The target is the flagellar protein FliT from Paenibacillaceae.

Target sequence: MDRISRQARWTNDWLDLLNYASSIGDEAWRQSIMHELRQGDALRELEEQEERRLQLQLDLEEISRQMEGIYLQLREEESGSIRSSLWNAAWQLKKERARLVSLLRGDSASRHRGQRLGG

Starting nanobody, numbered sequentially along its chain: QVQLVESGGGVVQPGRSLRLSCAASGFTIGEYTMGWYRQAPGKQRELVAYILGRSTFTRYADSVKGRFTISRDNSKNTMYLQMNSLKPEDTAVYYCARSDPYDDKYDYWGQGTQVTVSS

Folding the sequences together gives this model.
Amino acid sequence: MDRISRQARWTNDWLDLLNYASSIGDEAWRQSIMHELRQGDALRELEEQEERRLQLQLDLEEISRQMEGIYLQLREEESGSIRSSLWNAAWQLKKERARLVSLLRGDSASRHRGQRLGG
Amino acid sequence: QVQLVESGGGVVQPGRSLRLSCAASGFTIGEYTMGWYRQAPGKQRELVAYILGRSTFTRYADSVKGRFTISRDNSKNTMYLQMNSLKPEDTAVYYCARSDPYDDKYDYWGQGTQVTVSS
């Protein structure tokens, strides 16, 4: 949440400056602002990372829904072989959830000082 | 002996659809996380989609979300990738792969099938 707010403020600040420079007719300053925006690859990368972060949160919600469904089935299921299959499915979902949580936290850490994280 | 064989590639016009198949032998496809990767000329191999073992949880690369659908048919021991609204940037060799559930690496790969989207 805080990172999305910081990205929005940074983008708004540059766009506000561009609009102001345009409104007073300062073409040299407007061109300087345009140059900074064209070199906004770092901002674009931050925006893409925030989009991935939001998608990870949605995926974590879906994993949690599927796990809850399995636990509800386990409360009523009596067949040992079906119960074993359900536990194995829950285990794989739990492991994937841990992997996605690690990715989400890694994205947060990687933005702190320009740290790079493997995939 | 684990084998993965991709099929269904071809040359198509933009906006058309293709369905890729990955026939598995030597293991039960539904027990493993399975993925589709692609590699365009001069680019790194990238994840397109995966389907988690023993569940229906799926994830997609942002560039294909909403257009591609991964699925699995356990009775045929086959995974599919339905590719709709194909674009020239989807041109690549597509590979299916199996993930080792214990070390989270894709340890078996197919030979690949070429998809070319051109007008």

All structures and outcomes here come from computed predictions, not from measurements of binding.

## Step 1: T33N

The binder's T33, in CDR1, only grazes target Q92. Replacing it with asparagine makes predicted affinity fall sharply, so the starting design remains the current lead. The variant cannot be placed reliably on the target. So light a contact does not explain the loss, though threonine's branched side chain may help shape the binding loops.

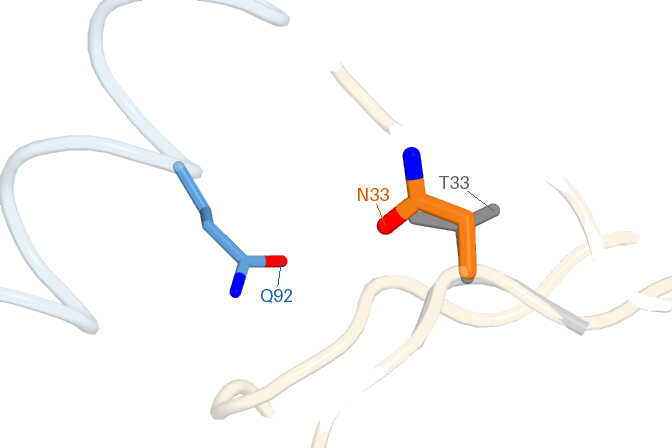
T33N laid onto the earlier pose near target Q92, with the old side chain gray, the new one orange and target residues blue. In every panel, a dashed line is a polar contact in that particular model; the description keeps to bonds found in a majority of the models.

## Step 2: L52Y

Tyrosine replaces the binder's L52, a CDR2 residue that rests against target L93 and E96. Predicted affinity falls steeply, and leucine stays. No dependable binding mode emerges, perhaps because a space that accommodates leucine is too tight for a long, rigid aromatic side chain.

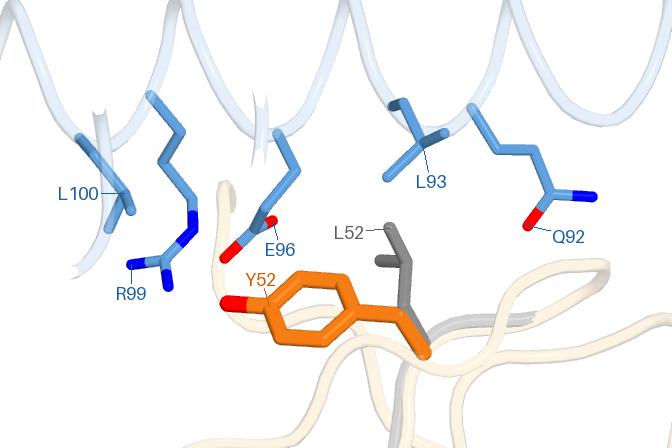
L52Y laid onto the earlier pose, with target Q92, L93, E96, R99 and L100.

## Step 3: R54F/R59I

Two CDR2 arginines become hydrophobic. The binder's R54 lies along target N88, A89 and Q92, while its R59 touches target L100 and forms a salt bridge with target D59. The pair brings a large fall in predicted affinity and is dropped. The modelled complex is uncertain. Losing the salt bridge is a plausible cause, but the two substitutions cannot be judged separately.

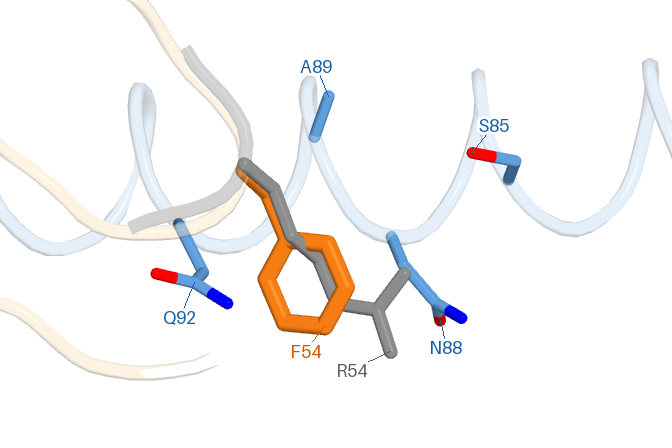
R54F laid onto the earlier pose, with target S85, N88, A89 and Q92.

## Step 4: T33A

The binder's T33, with its faint contact to target Q92, is trimmed to alanine. Predicted affinity falls far below that of the current lead, which is kept. The variant has no clear placement. Alanine is unlikely to crowd anything, so this result and T33N together suggest a need for threonine's particular shape or hydroxyl.

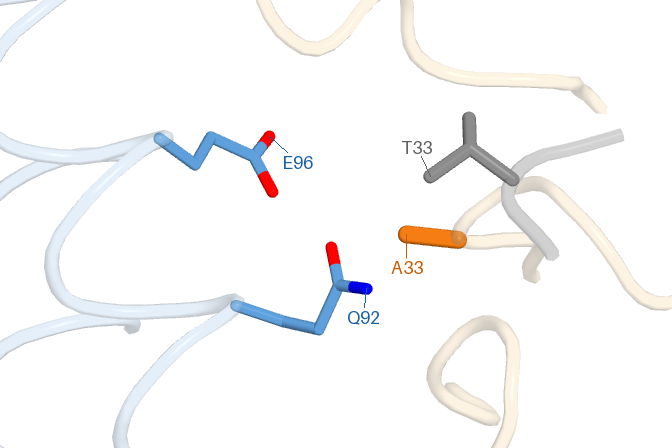
T33A, with target Q92 and E96.

## Step 5: S55T/F57L

Both substitutions lie in CDR2. The binder's S55 touches target L93, and its F57 fits among target D59, E62, I63, E96 and L100. With threonine and leucine in their places, predicted affinity falls heavily, and the pair is set aside. No new contacts can be trusted. Leucine may cover less surface than the ring does, although this step alone cannot assign the loss to either substitution.

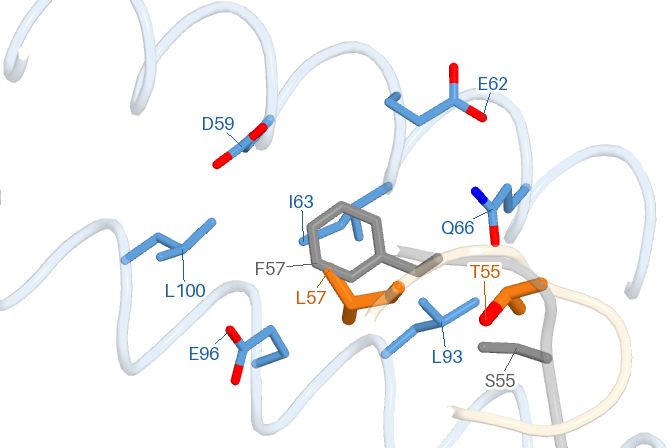
S55T/F57L, with target D59, E62, I63, Q66, L93, E96 and L100.

## Step 6: R59E

This substitution reverses the charge of the binder's R59, which pairs with target D59, touches target L100 and sits near the like-charged target R99. The result is a steep fall in predicted affinity, and arginine is retained. The variant finds no convincing orientation. Glutamate probably turns attraction to target D59 into repulsion, outweighing any benefit from the nearby target arginine.

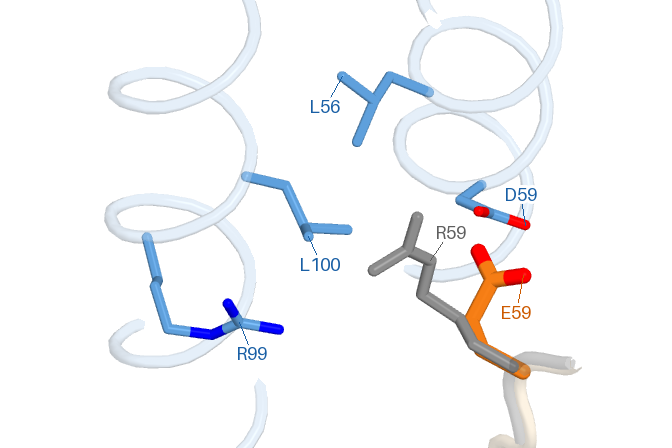
R59E laid onto the earlier pose, with target L56, D59, R99 and L100.

## Step 7: S55L

Leucine takes the place of the binder's S55, which leans on target L93. Predicted affinity falls by a wide margin, leaving the current lead unchanged. The complex is too uncertain to read. A hydrophobic side chain would ordinarily suit a leucine neighbor, so the likelier difficulty is a lack of room.

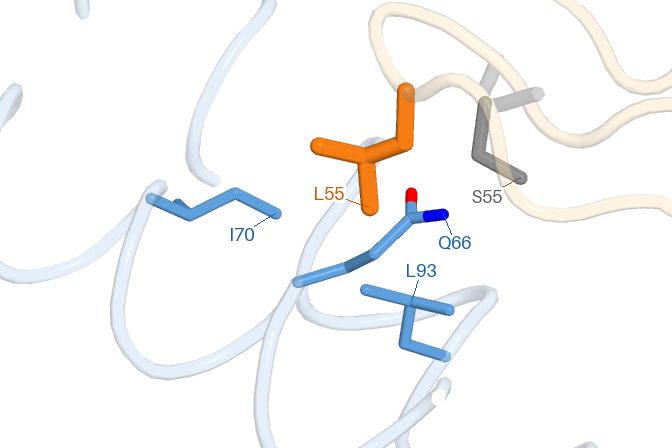
S55L, with target Q66, I70 and L93.

## Step 8: P101D/K105D

Two aspartates enter CDR3. The binder's P101 has a backbone hydrogen bond with target K95, whereas its K105 has no lasting contact with the target. Predicted affinity rises, and this variant becomes the current lead.

D101 keeps the backbone bond and adds a hydrogen bond to target Q92, while D105 still has no steady partner. The nanobody also shifts: its L52 now meets target Q92, and its D62 meets target R52. In exchange, binder K65 loses a hydrogen bond to target Q55, and binder Y102 leaves target W91. The new bond may help, as may added negative charge near a basic stretch of the target, but neither substitution can be credited alone.

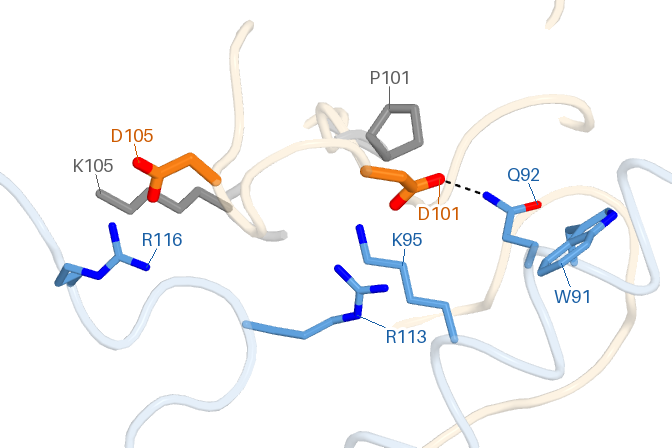
P101D/K105D, with target W91, Q92, K95, R113 and R116.

## Step 9: Y50H

In the current lead, Y50 of CDR2 lies against target E96 and H112 and hydrogen-bonds to both. With histidine here, predicted affinity falls sharply, so tyrosine stays. The variant's position on the target is unresolved. The shorter histidine may be unable to reach the same partners or fill the same space.

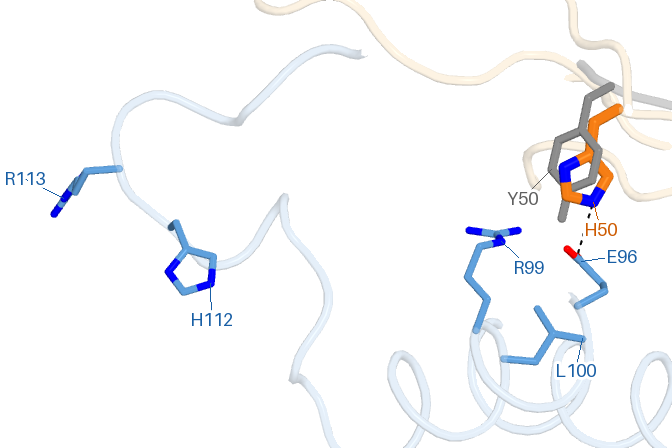
Y50H, with target E96, R99, L100, H112 and R113.

## Step 10: S55H

The binder's S55, still against target L93, becomes histidine. A large fall in predicted affinity follows, and the substitution is discarded. No reliable complex is obtained. Histidine and leucine differ in polarity but are both much larger than serine, which points to a size limit here.

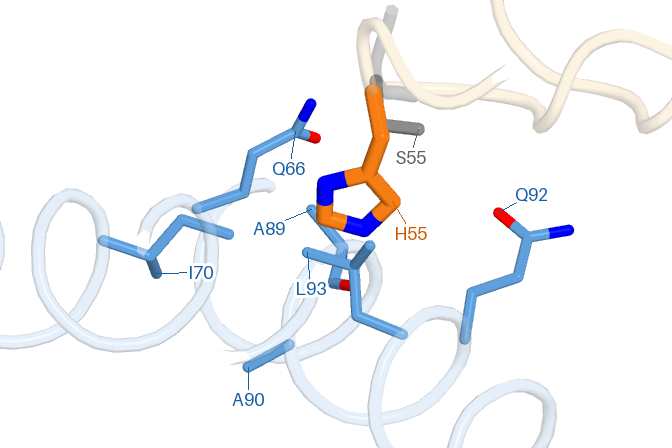
S55H laid onto the earlier pose, with target Q66, I70, A89, A90, Q92 and L93.

## Step 11: Y50F/Y102L

The binder's Y50, hydrogen-bonded to target E96 and H112, loses its hydroxyl. Meanwhile Y102 of CDR3, which just brushes target K95, becomes leucine. Predicted affinity falls steeply, and neither substitution is kept. The variant lacks a well-defined binding mode. A need for the Y50 hydroxyl would agree with step 9, but Y102L could also contribute by altering its loop.

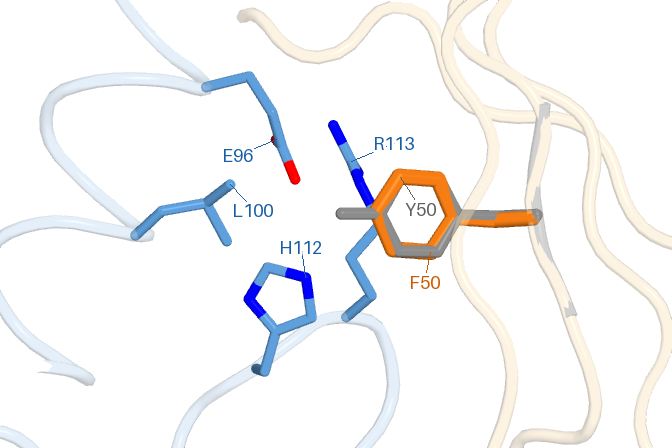
Y50F laid onto the earlier pose, with target E96, L100, H112 and R113.

## Step 12: F57L

Leucine now replaces the binder's F57 with no accompanying substitution. The ring contacts target D59, E62 and I63 on one helical stretch, and E96 and L100 on another. Predicted affinity falls greatly, and phenylalanine remains. The variant cannot be positioned with confidence. A broad, flat ring probably spans the two stretches better than leucine can, and its removal could account for step 5.

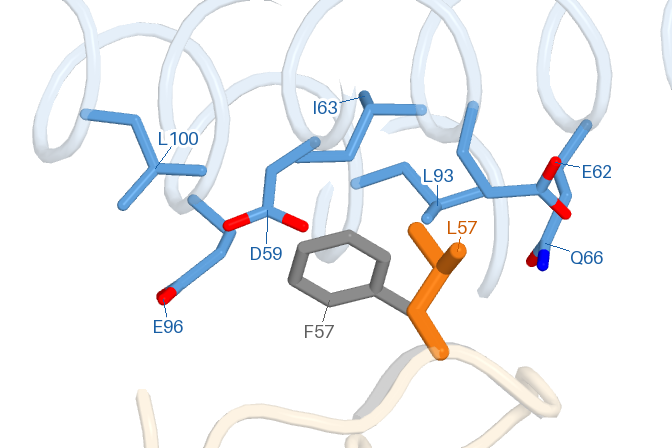
F57L laid onto the earlier pose, with target D59, E62, I63, Q66, L93, E96 and L100.

## Step 13: S55T

Threonine adds a methyl group to the binder's S55, beside target L93. Predicted affinity rises, and S55T joins P101D/K105D in the current lead.

T55 holds the contact with target L93 and also reaches target A89. One methyl group seems to fill a small hydrophobic gap where leucine and histidine would not fit. Read alongside step 5, this shows how a helpful substitution can be hidden by a harmful companion.

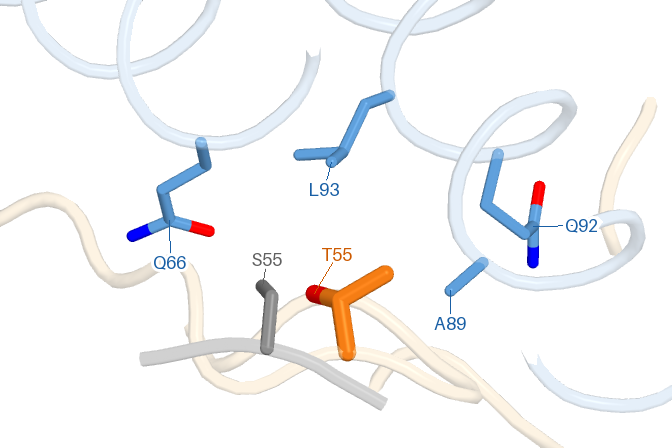
S55T, with target Q66, A89, Q92 and L93.

## Step 14: T33E

The binder's T33 now rests against target R113, and glutamate is put in its place. Predicted affinity falls far, so the current lead stands. Although the charges are complementary, no trustworthy complex supports a salt bridge. Asparagine, alanine and glutamate all lack threonine's beta branch and hydroxyl, which is consistent with a structural role for this residue.

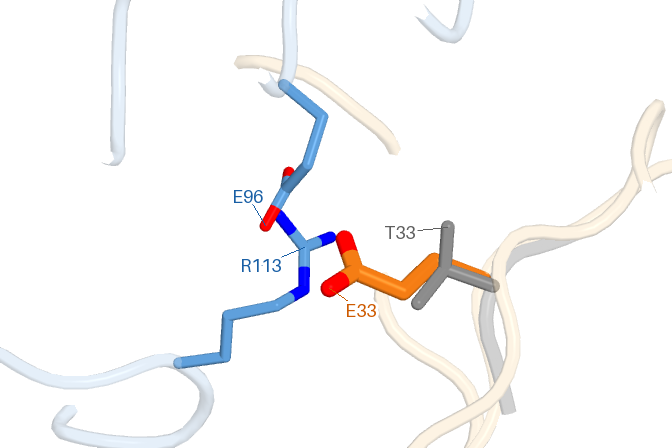
T33E laid onto the earlier pose, with target E96 and R113.

## Step 15: R54Y

Tyrosine replaces the binder's R54, which at this stage lies against target Q92. There is a rise in predicted affinity, and the substitution is carried into the current lead.

Y54 sits on target N88 and A89 instead. Its ring may cover this part of the helix better than a flexible, charged arginine does. The gain comes even though binder D103 now approaches the like-charged target E96.

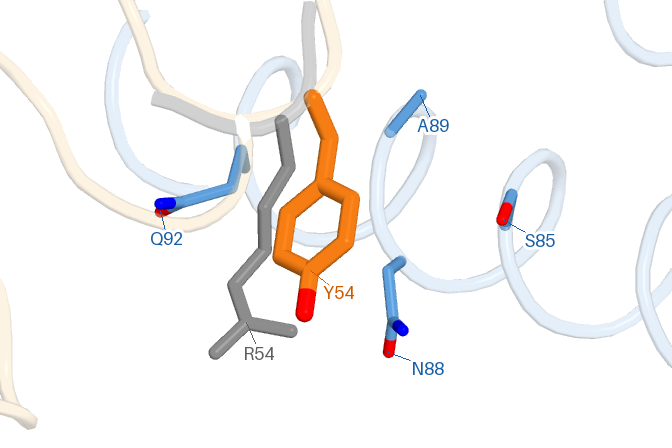
R54Y, with target S85, N88, A89 and Q92.

## Step 16: Y54G

Glycine removes the side chain of the binder's Y54, which covers target N88 and A89. Predicted affinity falls, though less severely than in the earlier losses, and tyrosine is kept.

G54 scarcely reaches target A89. Elsewhere, binder T56 gains a hydrogen bond to target Q66, and binder D103 is no longer close to target E96. These changes apparently do not repay the lost ring contact, and glycine may also loosen the loop.

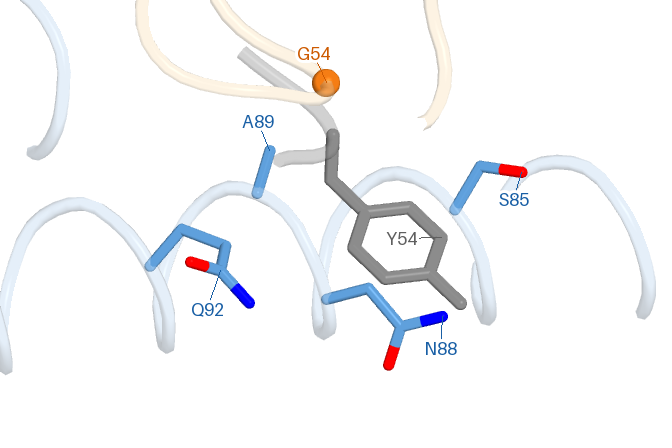
Y54G, with target S85, N88, A89 and Q92.

## The final design

The best variant in the series is R54Y/S55T/P101D/K105D, from step 15. Its interface is modelled confidently, and its predicted affinity is far above that of the start.

Final sequence: QVQLVESGGGVVQPGRSLRLSCAASGFTIGEYTMGWYRQAPGKQRELVAYILGYTTFTRYADSVKGRFTISRDNSKNTMYLQMNSLKPEDTAVYYCARSDDYDDDYDYWGQGTQVTVSS

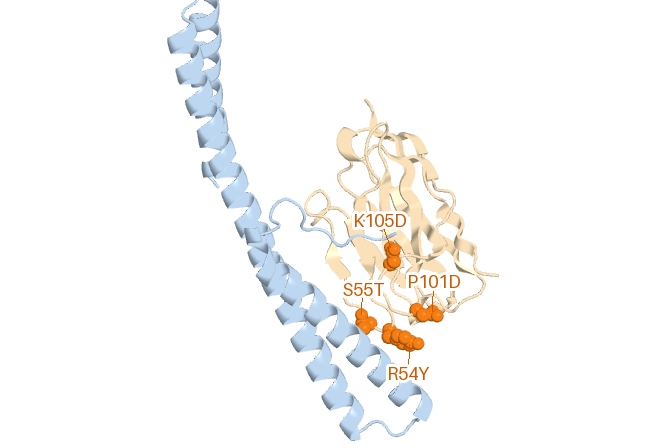
The whole final complex, with the target pale blue, the binder pale orange and side chains that differ from the start as orange spheres.

The predictions favor a binder whose CDR2 fits closely against the target's helices. Binder Y50 supplies a hydrogen bond to target E96, and L52 provides a medium-sized aliphatic side chain against target Q92, L93 and E96. Position 54 prefers a tyrosine ring over target N88 and A89, and position 55 a small, branched threonine against target A89 and L93. Binder F57 spans target D59, E62, I63, L93 and E96, while binder R59 offers a positive charge to target D59.

An acidic CDR3 is also favored, with D101 and D105 supported only as a pair. In the final model, binder D103 forms salt bridges with target R99 and R116, and binder D104 with target R99. In CDR1, threonine is preferred at position 33, for reasons the contacts leave unclear.

The predictions argue against tyrosine at binder position 52, bulky side chains at 55, a shorter ring at 50, loss of the ring at 54 or 57, and a negative charge at 59.